Substitutions in a minibinder against DecR

The starting design was an 82-residue minibinder set against DecR, a bacterial DNA-binding transcriptional activator.

Target sequence: MSDADLAPAVLDASRRLDAIDRKILTVLQDDASLSVAEIGDRVGLSSTPCWKRIQRLEAEGIILRRVALVDQNKIGLGITVFVSVESGDHSDAWLKKFANAVSAMPEVMEFYRMAGDVDYMLRVVVADMQNYDVFYKKLISAVALKNVTSRFAMEKIKSVTALPVPTLNPA

Starting design: MRIVLRLGDDFEDRLEEAFDEIYDIIEKAASSGEDFEVIVEYSGKNKNFSKLFKEFYKFYTDIWRRFGGRGIRLDFELKIHF

The two are predicted to dock like this:
Amino acid sequence: MSDADLAPAVLDASRRLDAIDRKILTVLQDDASLSVAEIGDRVGLSSTPCWKRIQRLEAEGIILRRVALVDQNKIGLGITVFVSVESGDHSDAWLKKFANAVSAMPEVMEFYRMAGDVDYMLRVVVADMQNYDVFYKKLISAVALKNVTSRFAMEKIKSVTALPVPTLNPA
Amino acid sequence: MRIVLRLGDDFEDRLEEAFDEIYDIIEKAASSGEDFEVIVEYSGKNKNFSKLFKEFYKFYTDIWRRFGGRGIRLDFELKIHF
Repeated sequence: MSDADLAPAVLDASRRLDAIDRKILTVLQDDASLSVAEIGDRVGLSSTPCWKRIQRLEAEGIILRRVALVDQNKIGLGITVFVSVESGDHSDAWLKKFANAVSAMPEVMEFYRMAGDVDYMLRVVVADMQNYDVFYKKLISAVALKNVTSRFAMEKIKSVTALPVPTLNPA
Repeated sequence: MRIVLRLGDDFEDRLEEAFDEIYDIIEKAASSGEDFEVIVEYSGKNKNFSKLFKEFYKFYTDIWRRFGGRGIRLDFELKIHF
């Protein structure tokens, strides 16, 4: 297939990040406390060009923000529950009310609209089952629901924030 | 093995006994290396779930502590129908 078969904008979009950018993103996602000089050493740049690349990645919204990672068990949030929700109501008004209510709940770490047999999926963290009951009461009072299924995570085998930065190089 | 416990409005009176009976079944299955899944379903008008959550949590954490890590698949699900 020749290059003439692809629109220039599609080709340009697929090449937005270069190899150095990808290394910077990998390094920062592992440890954002590194200095610009330390990041540069790892990616093969001096401080000034490294700094310029980081500033561009932030300005373009590729780097969203920098945060500390916290061990949920050491701060007493030892229970993780995956909550599946089936709605009996698919109106926009119902969804807006539900989404607003759930998004405001600090116990909800993730909230997805699902394809398939269930309509929504929540990842919920709480300190104990008394706190889960408090959360649950907020959830079921927010809107009318059809079925709510709780599945408790027994062991967190892997939980990472670092995204695997796609490579343009062939395998 | 799949075990389904269906609860109605009288669940508070039966909950501990029901979990004890299921525990005995699971203990035998786990001793023979059999995988198991426990589904607790509630359909009723009583919406005070404090005791259900507490007893379910105690039940599955006890099972996990005893039989987790033996290469046996252990799945637990609590489903409430409204």

The binder's second helix laid aromatic side chains across a largely hydrophobic target surface that included Met129, Tyr136, Phe152 and Met154. Its third strand and terminal residue paired with a target strand through backbone hydrogen bonds to Lys146, Val148 and Ser150. Every structure here was modeled, and every outcome is a prediction from the modeled interface, not a measurement.

Trial 1 applied Y57M/K79Q to the starting design, the initial running best. The binder's helical Tyr57 had rested on target Ile79 and Met129, and its strand residue Lys79 on target Asn147 and Thr149. Predicted affinity was far lower. The variant could not be placed reliably on the target, so there were no contacts to explain the loss.

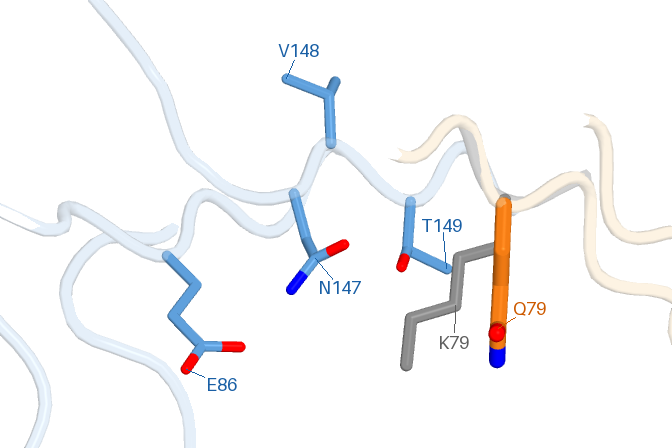
K79Q near target Asn147 and Thr149, with the old side chain gray, the new one orange and target residues blue. These views use one predicted model apiece and draw its polar contacts as dashes; the text goes by what most predictions agree on, which may be fewer bonds.

Trial 2 made F53K/T61M in the second helix. Binder Phe53 had nestled among target Met129, Tyr132, Asp133 and Tyr136, while Thr61 grazed target Met154. The pair came out behind in the prediction. Lys53 formed a salt bridge with Asp133 but left Met129, and Met61 settled against Met154. The charge pair may not have repaid the cost of partly burying a lysine.

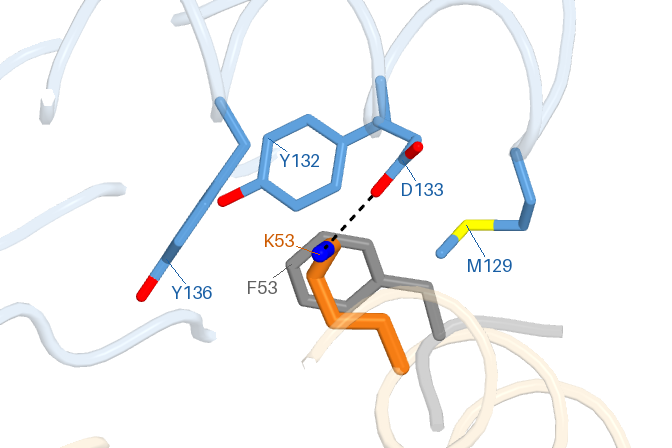
F53K among target Met129, Tyr132, Asp133 and Tyr136.

In trial 3, F49Y added a hydroxyl to a binder helix ring that leaned on target Tyr136. Predicted affinity was about the same, and the substitution was not kept. Tyr49 also reached target Ile140, and binder Thr61 met target Met154, but these additions apparently mattered little.

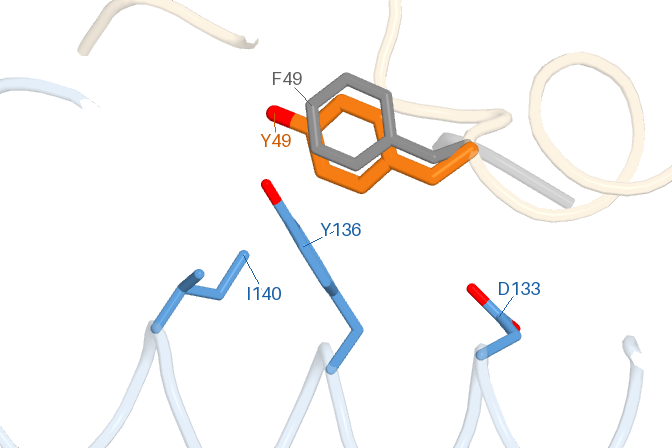
F49Y beside target Asp133, Tyr136 and Ile140.

Trial 4, F53W/H81R, enlarged the binder ring facing target Tyr132 and its neighbors, and replaced a strand histidine hydrogen-bonded to target Asn147. The variant underperformed in silico. Trp53 kept the old contacts, reached target Phe152 and hydrogen-bonded to target Asp133, whereas Arg81 only brushed the target strand. Either the indole's bulk or the lost histidine bond could have been responsible.

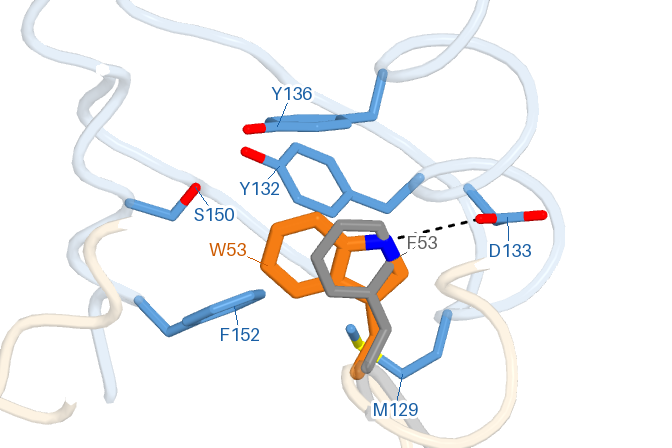
F53W with target Met129, Tyr132, Asp133, Tyr136 and Phe152.

Trial 5 introduced S50L at a binder helix position where serine scarcely reached target Asp133. It was predicted to stabilize the complex and became the running best. Leu50 lay against target Gln130 and Asp133, while binder Lys54 and Thr61 gained contact with target Met129 and Met154, respectively. The larger side chain probably filled space between the two helices.

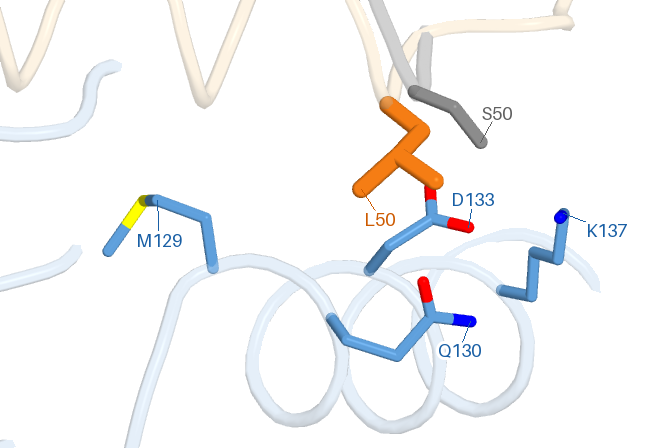
S50L near target Met129, Gln130 and Asp133.

Trial 6 tested F53Y alone, altering the binder ring seated among target Met129, Tyr132, Asp133 and Tyr136. It came out far behind in the prediction. Tyr53 lost contact with Met129, although the backbone of binder Leu50 gained a hydrogen bond to Asp133. The site may have had no room for a hydroxyl at the ring's tip.

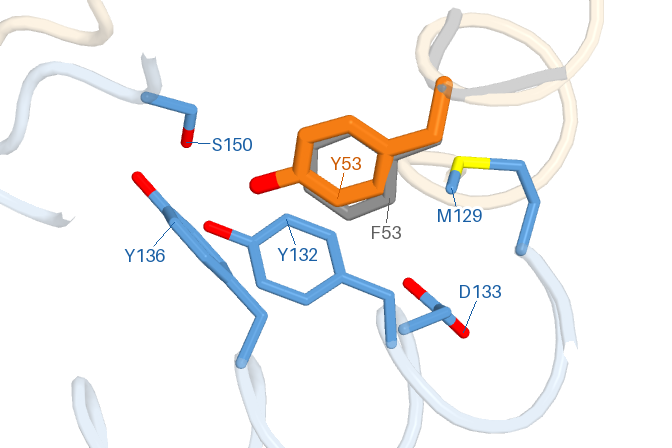
F53Y surrounded by target Met129, Tyr132, Asp133 and Tyr136.

Trial 7, F53H, offered those same four target residues a smaller, polar ring. The prediction was essentially level, so Phe53 stayed. His53 touched all four and hydrogen-bonded to Asp133. Elsewhere, binder Phe49 reached target Ile140 and the Leu50 backbone bonded to Asp133, while binder Lys54 left target Met129. A compact, flat ring seemed to fit even when polar.

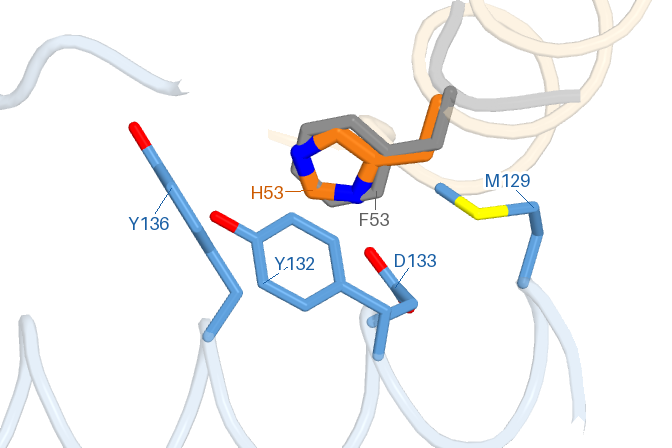
F53H facing target Met129, Tyr132, Asp133 and Tyr136.

Trial 8 combined L50K/L78V. Binder Leu50 had covered target Gln130 and Asp133, and Leu78 in the strand shared a backbone hydrogen bond with target Ser150. The pair was predicted to destabilize the complex greatly. Lys50 added a hydrogen bond to Gln130 and Val78 preserved the strand pairing, but binder Tyr60 lost a bond to the backbone of target Phe152. That loss, or reduced hydrophobic burial at either substituted position, may have contributed.

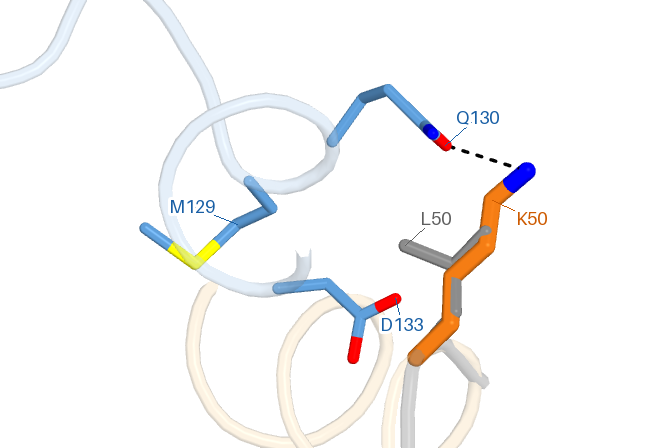
L50K beside target Met129, Gln130 and Asp133.

Trial 9 made Y60G/H81F. In the binder's helix, Tyr60 had touched target Phe152 and Met154 and bonded to the Phe152 backbone; in its strand, His81 bonded to target Asn147. Predicted affinity was higher, and both substitutions joined S50L in the running best. Gly60 hardly met the target, Phe81 lay against Asn147, and binder Leu50 extended to target Met129. The phenyl ring may have improved packing, or removing tyrosine may have let the helix settle, but neither change was tested alone.

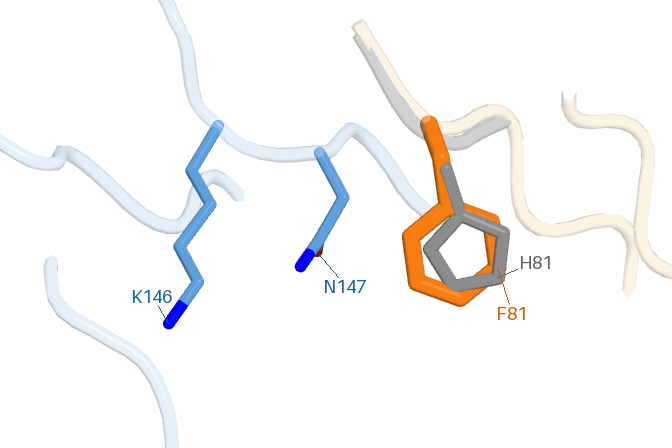
H81F next to target Lys146 and Asn147.

In trial 10, K54T/F76L replaced a binder helix lysine resting on target Met129 and a strand phenylalanine skimming target Arg151. The variant performed about equally in silico and was set aside. Both new side chains made only glancing contacts, suggesting that neither position contributed much.

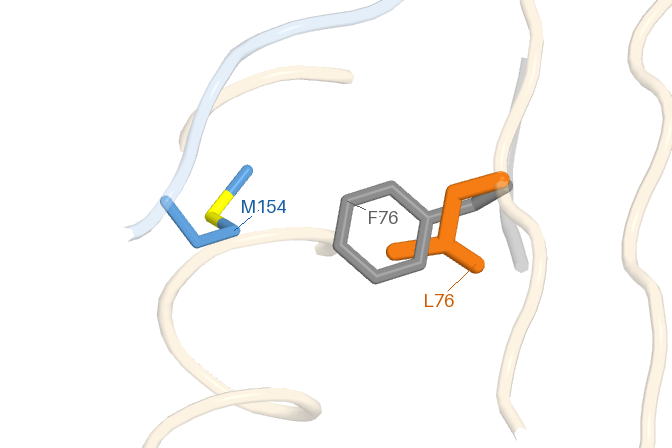
F76L shown with target Met154.

Trial 11, F53I/L78I, put isoleucines in place of binder Phe53, which faced the target helix, and Leu78, which paired with target Ser150. Predicted affinity fell sharply. Both isoleucines reached target Phe152, but binder positions 53 and 82 lost target Tyr136, and Thr61 lost target Met154. Branching close to the backbone may have shifted the interface in a way that new contacts from binder Phe49 could not offset.

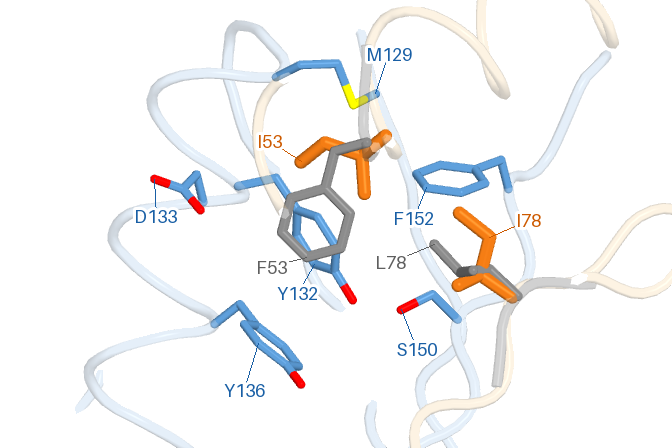
F53I/L78I with target Met129, Tyr132, Tyr136, Ser150 and Phe152.

Trial 12 made I80T in the binder's strand, where isoleucine touched target Tyr136 and paired with the backbone of target Val148. It underperformed the running best in silico. Thr80 retained those contacts and added hydrogen bonds to both residues, while binder Lys79 lost target Asn147. Hydrophobic bulk here was probably worth more than polar bonds, which form at the cost of shedding water.

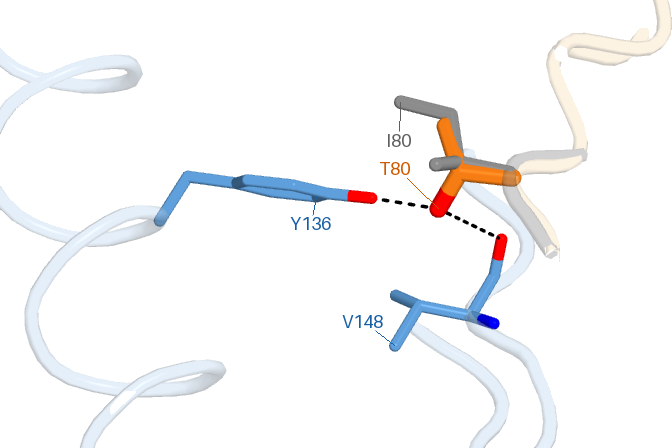
I80T beside target Tyr136 and Val148.

Trial 13 tested K54F/E77H. Binder Lys54 had leaned on target Met129, and the strand's Glu77 lay against target Thr149 and formed a salt bridge with target Arg151. The pair was predicted to destabilize the complex. Phe54 made little contact, and His77 held Arg151 by a hydrogen bond instead. Losing the charge pair was a plausible cause, though it was not isolated.

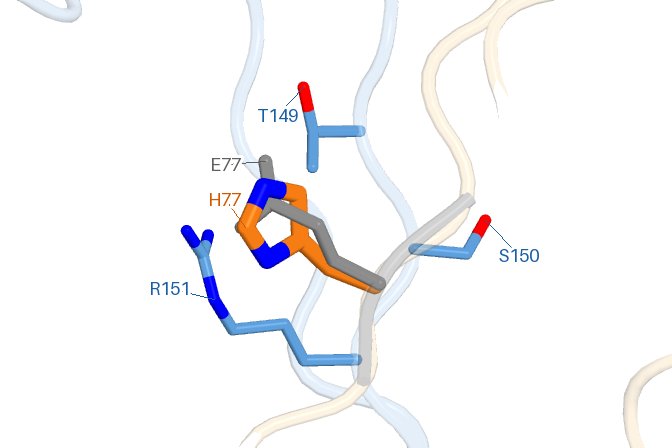
E77H near target Thr149, Ser150 and Arg151.

Trial 14, G60Q/G68K, replaced two binder glycines, one in the helix grazing target Met154 and one in a loop with no lasting target contact. It came out ahead in the prediction, and both substitutions entered the running best. Gln60 lay on Met154 and hydrogen-bonded to the backbone of target Phe152, while binder Trp64 gained target Glu155. Glutamine may have restored tyrosine's bond with less bulk. Lys68 still had no consistent partner, but an indirect effect could not be excluded.

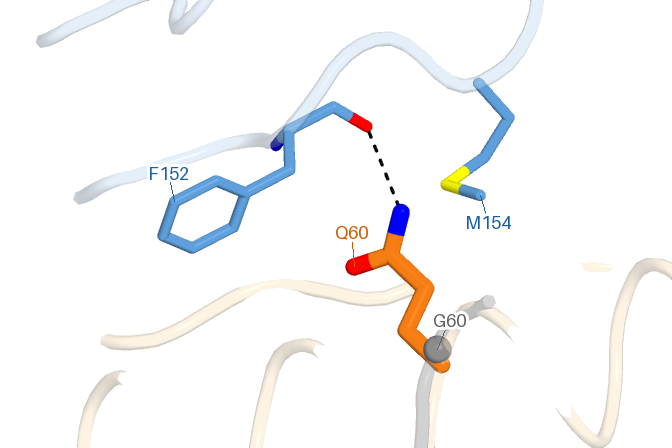
G60Q beside target Phe152 and Met154.

Trial 15 introduced S32R/K54R. Ser32, in the binder's first helix, had no persistent target contact, and Lys54 touched target Met129. Predicted affinity hardly moved, leaving the running best unchanged. Arg32 remained unengaged and Arg54 kept the Met129 contact, consistent with a conservative exchange.

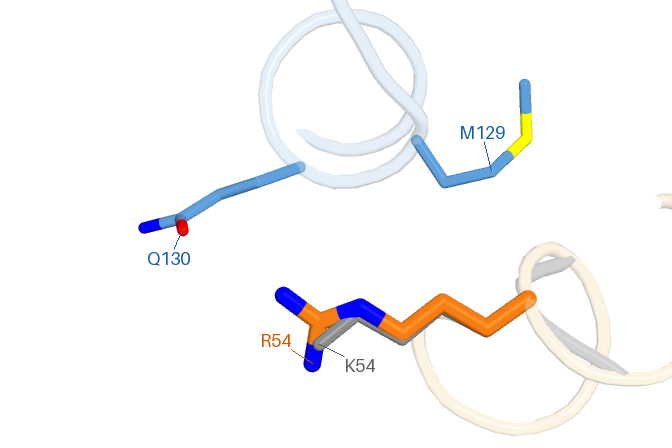
K54R near target Met129 and Gln130.

Trial 16, F53L/F82T, replaced two binder rings: Phe53 against the target helix, and terminal Phe82 against target Tyr136, Ile140 and Val148. The variant fell far behind in the prediction. Leu53 lost Tyr136. Thr82 kept its backbone pairing and bonded to the backbone of target Leu145, but gave up the ring's packing. Uncovering this hydrophobic patch from both sides likely explained the drop.

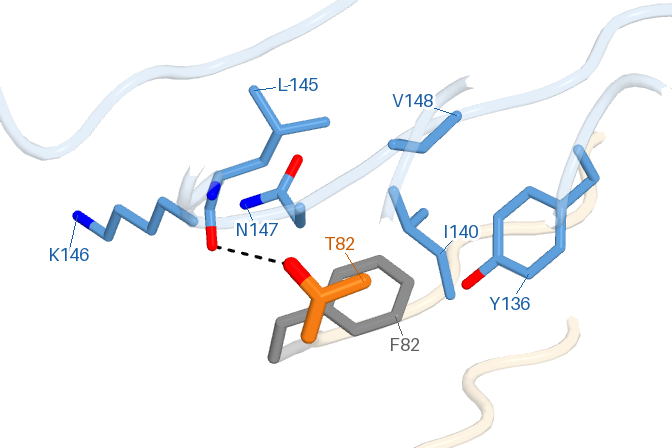
F82T among target Tyr136, Ile140, Leu145 and Val148.

Trial 17 made Q60T/F76Q. Binder Gln60 had bonded to the backbone of target Phe152 and touched Met154, while Phe76 only brushed target Arg151. The prediction was roughly a tie, and neither substitution was kept. Thr60 rested on Phe152 and Met154 without the bond, binder Thr61 lost Met154, and Gln76 stayed peripheral. Packing may have compensated, so the bond did not appear essential.

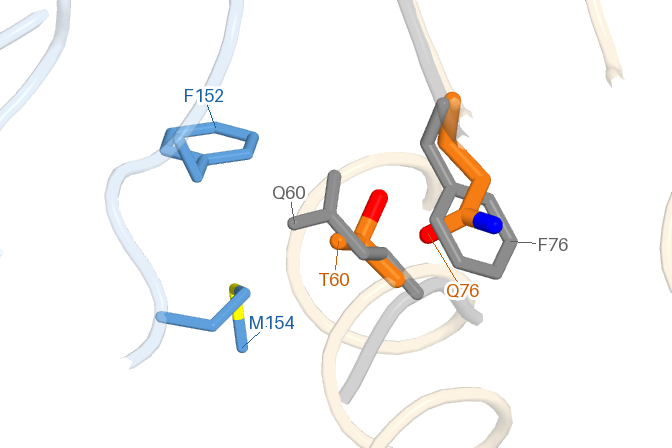
Q60T/F76Q with target Phe152 and Met154.

The best design overall came from trial 14. It carried S50L/Y60Q/G68K/H81F relative to the start, with far higher predicted affinity and a confidently modeled interface.

Final design: MRIVLRLGDDFEDRLEEAFDEIYDIIEKAASSGEDFEVIVEYSGKNKNFLKLFKEFYKFQTDIWRRFKGRGIRLDFELKIFF

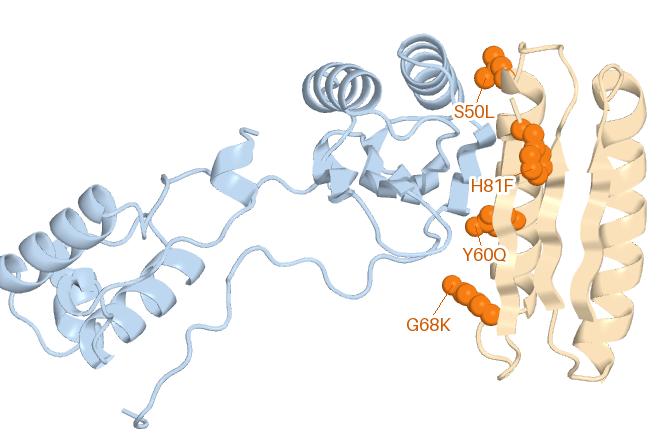
The final complex, with the target pale blue, the binder pale orange and side chains that differ from the start as orange spheres.

Against DecR, the predictions favored a binder that paired its strand with target Lys146 to Ser150 and covered the neighboring hydrophobic surface. Binder position 53 preferred a compact, flat ring, phenylalanine or histidine. Leucine outperformed serine at 50, and isoleucine outperformed threonine at 80. Paired substitutions gave less certain support for phenylalanines at 81 and 82, glutamate at 77 opposite target Arg151, and glutamine or threonine at 60, while positions 32, 54 and 76 tolerated some variation. The predictions disfavored tyrosine at 53, along with the pairs that put lysine, tryptophan or an aliphatic residue there, lysine at 50, or methionine at 57. More generally, they argued against trading hydrophobic contact around target Met129 and Tyr136 for extra hydrogen bonds or salt bridges.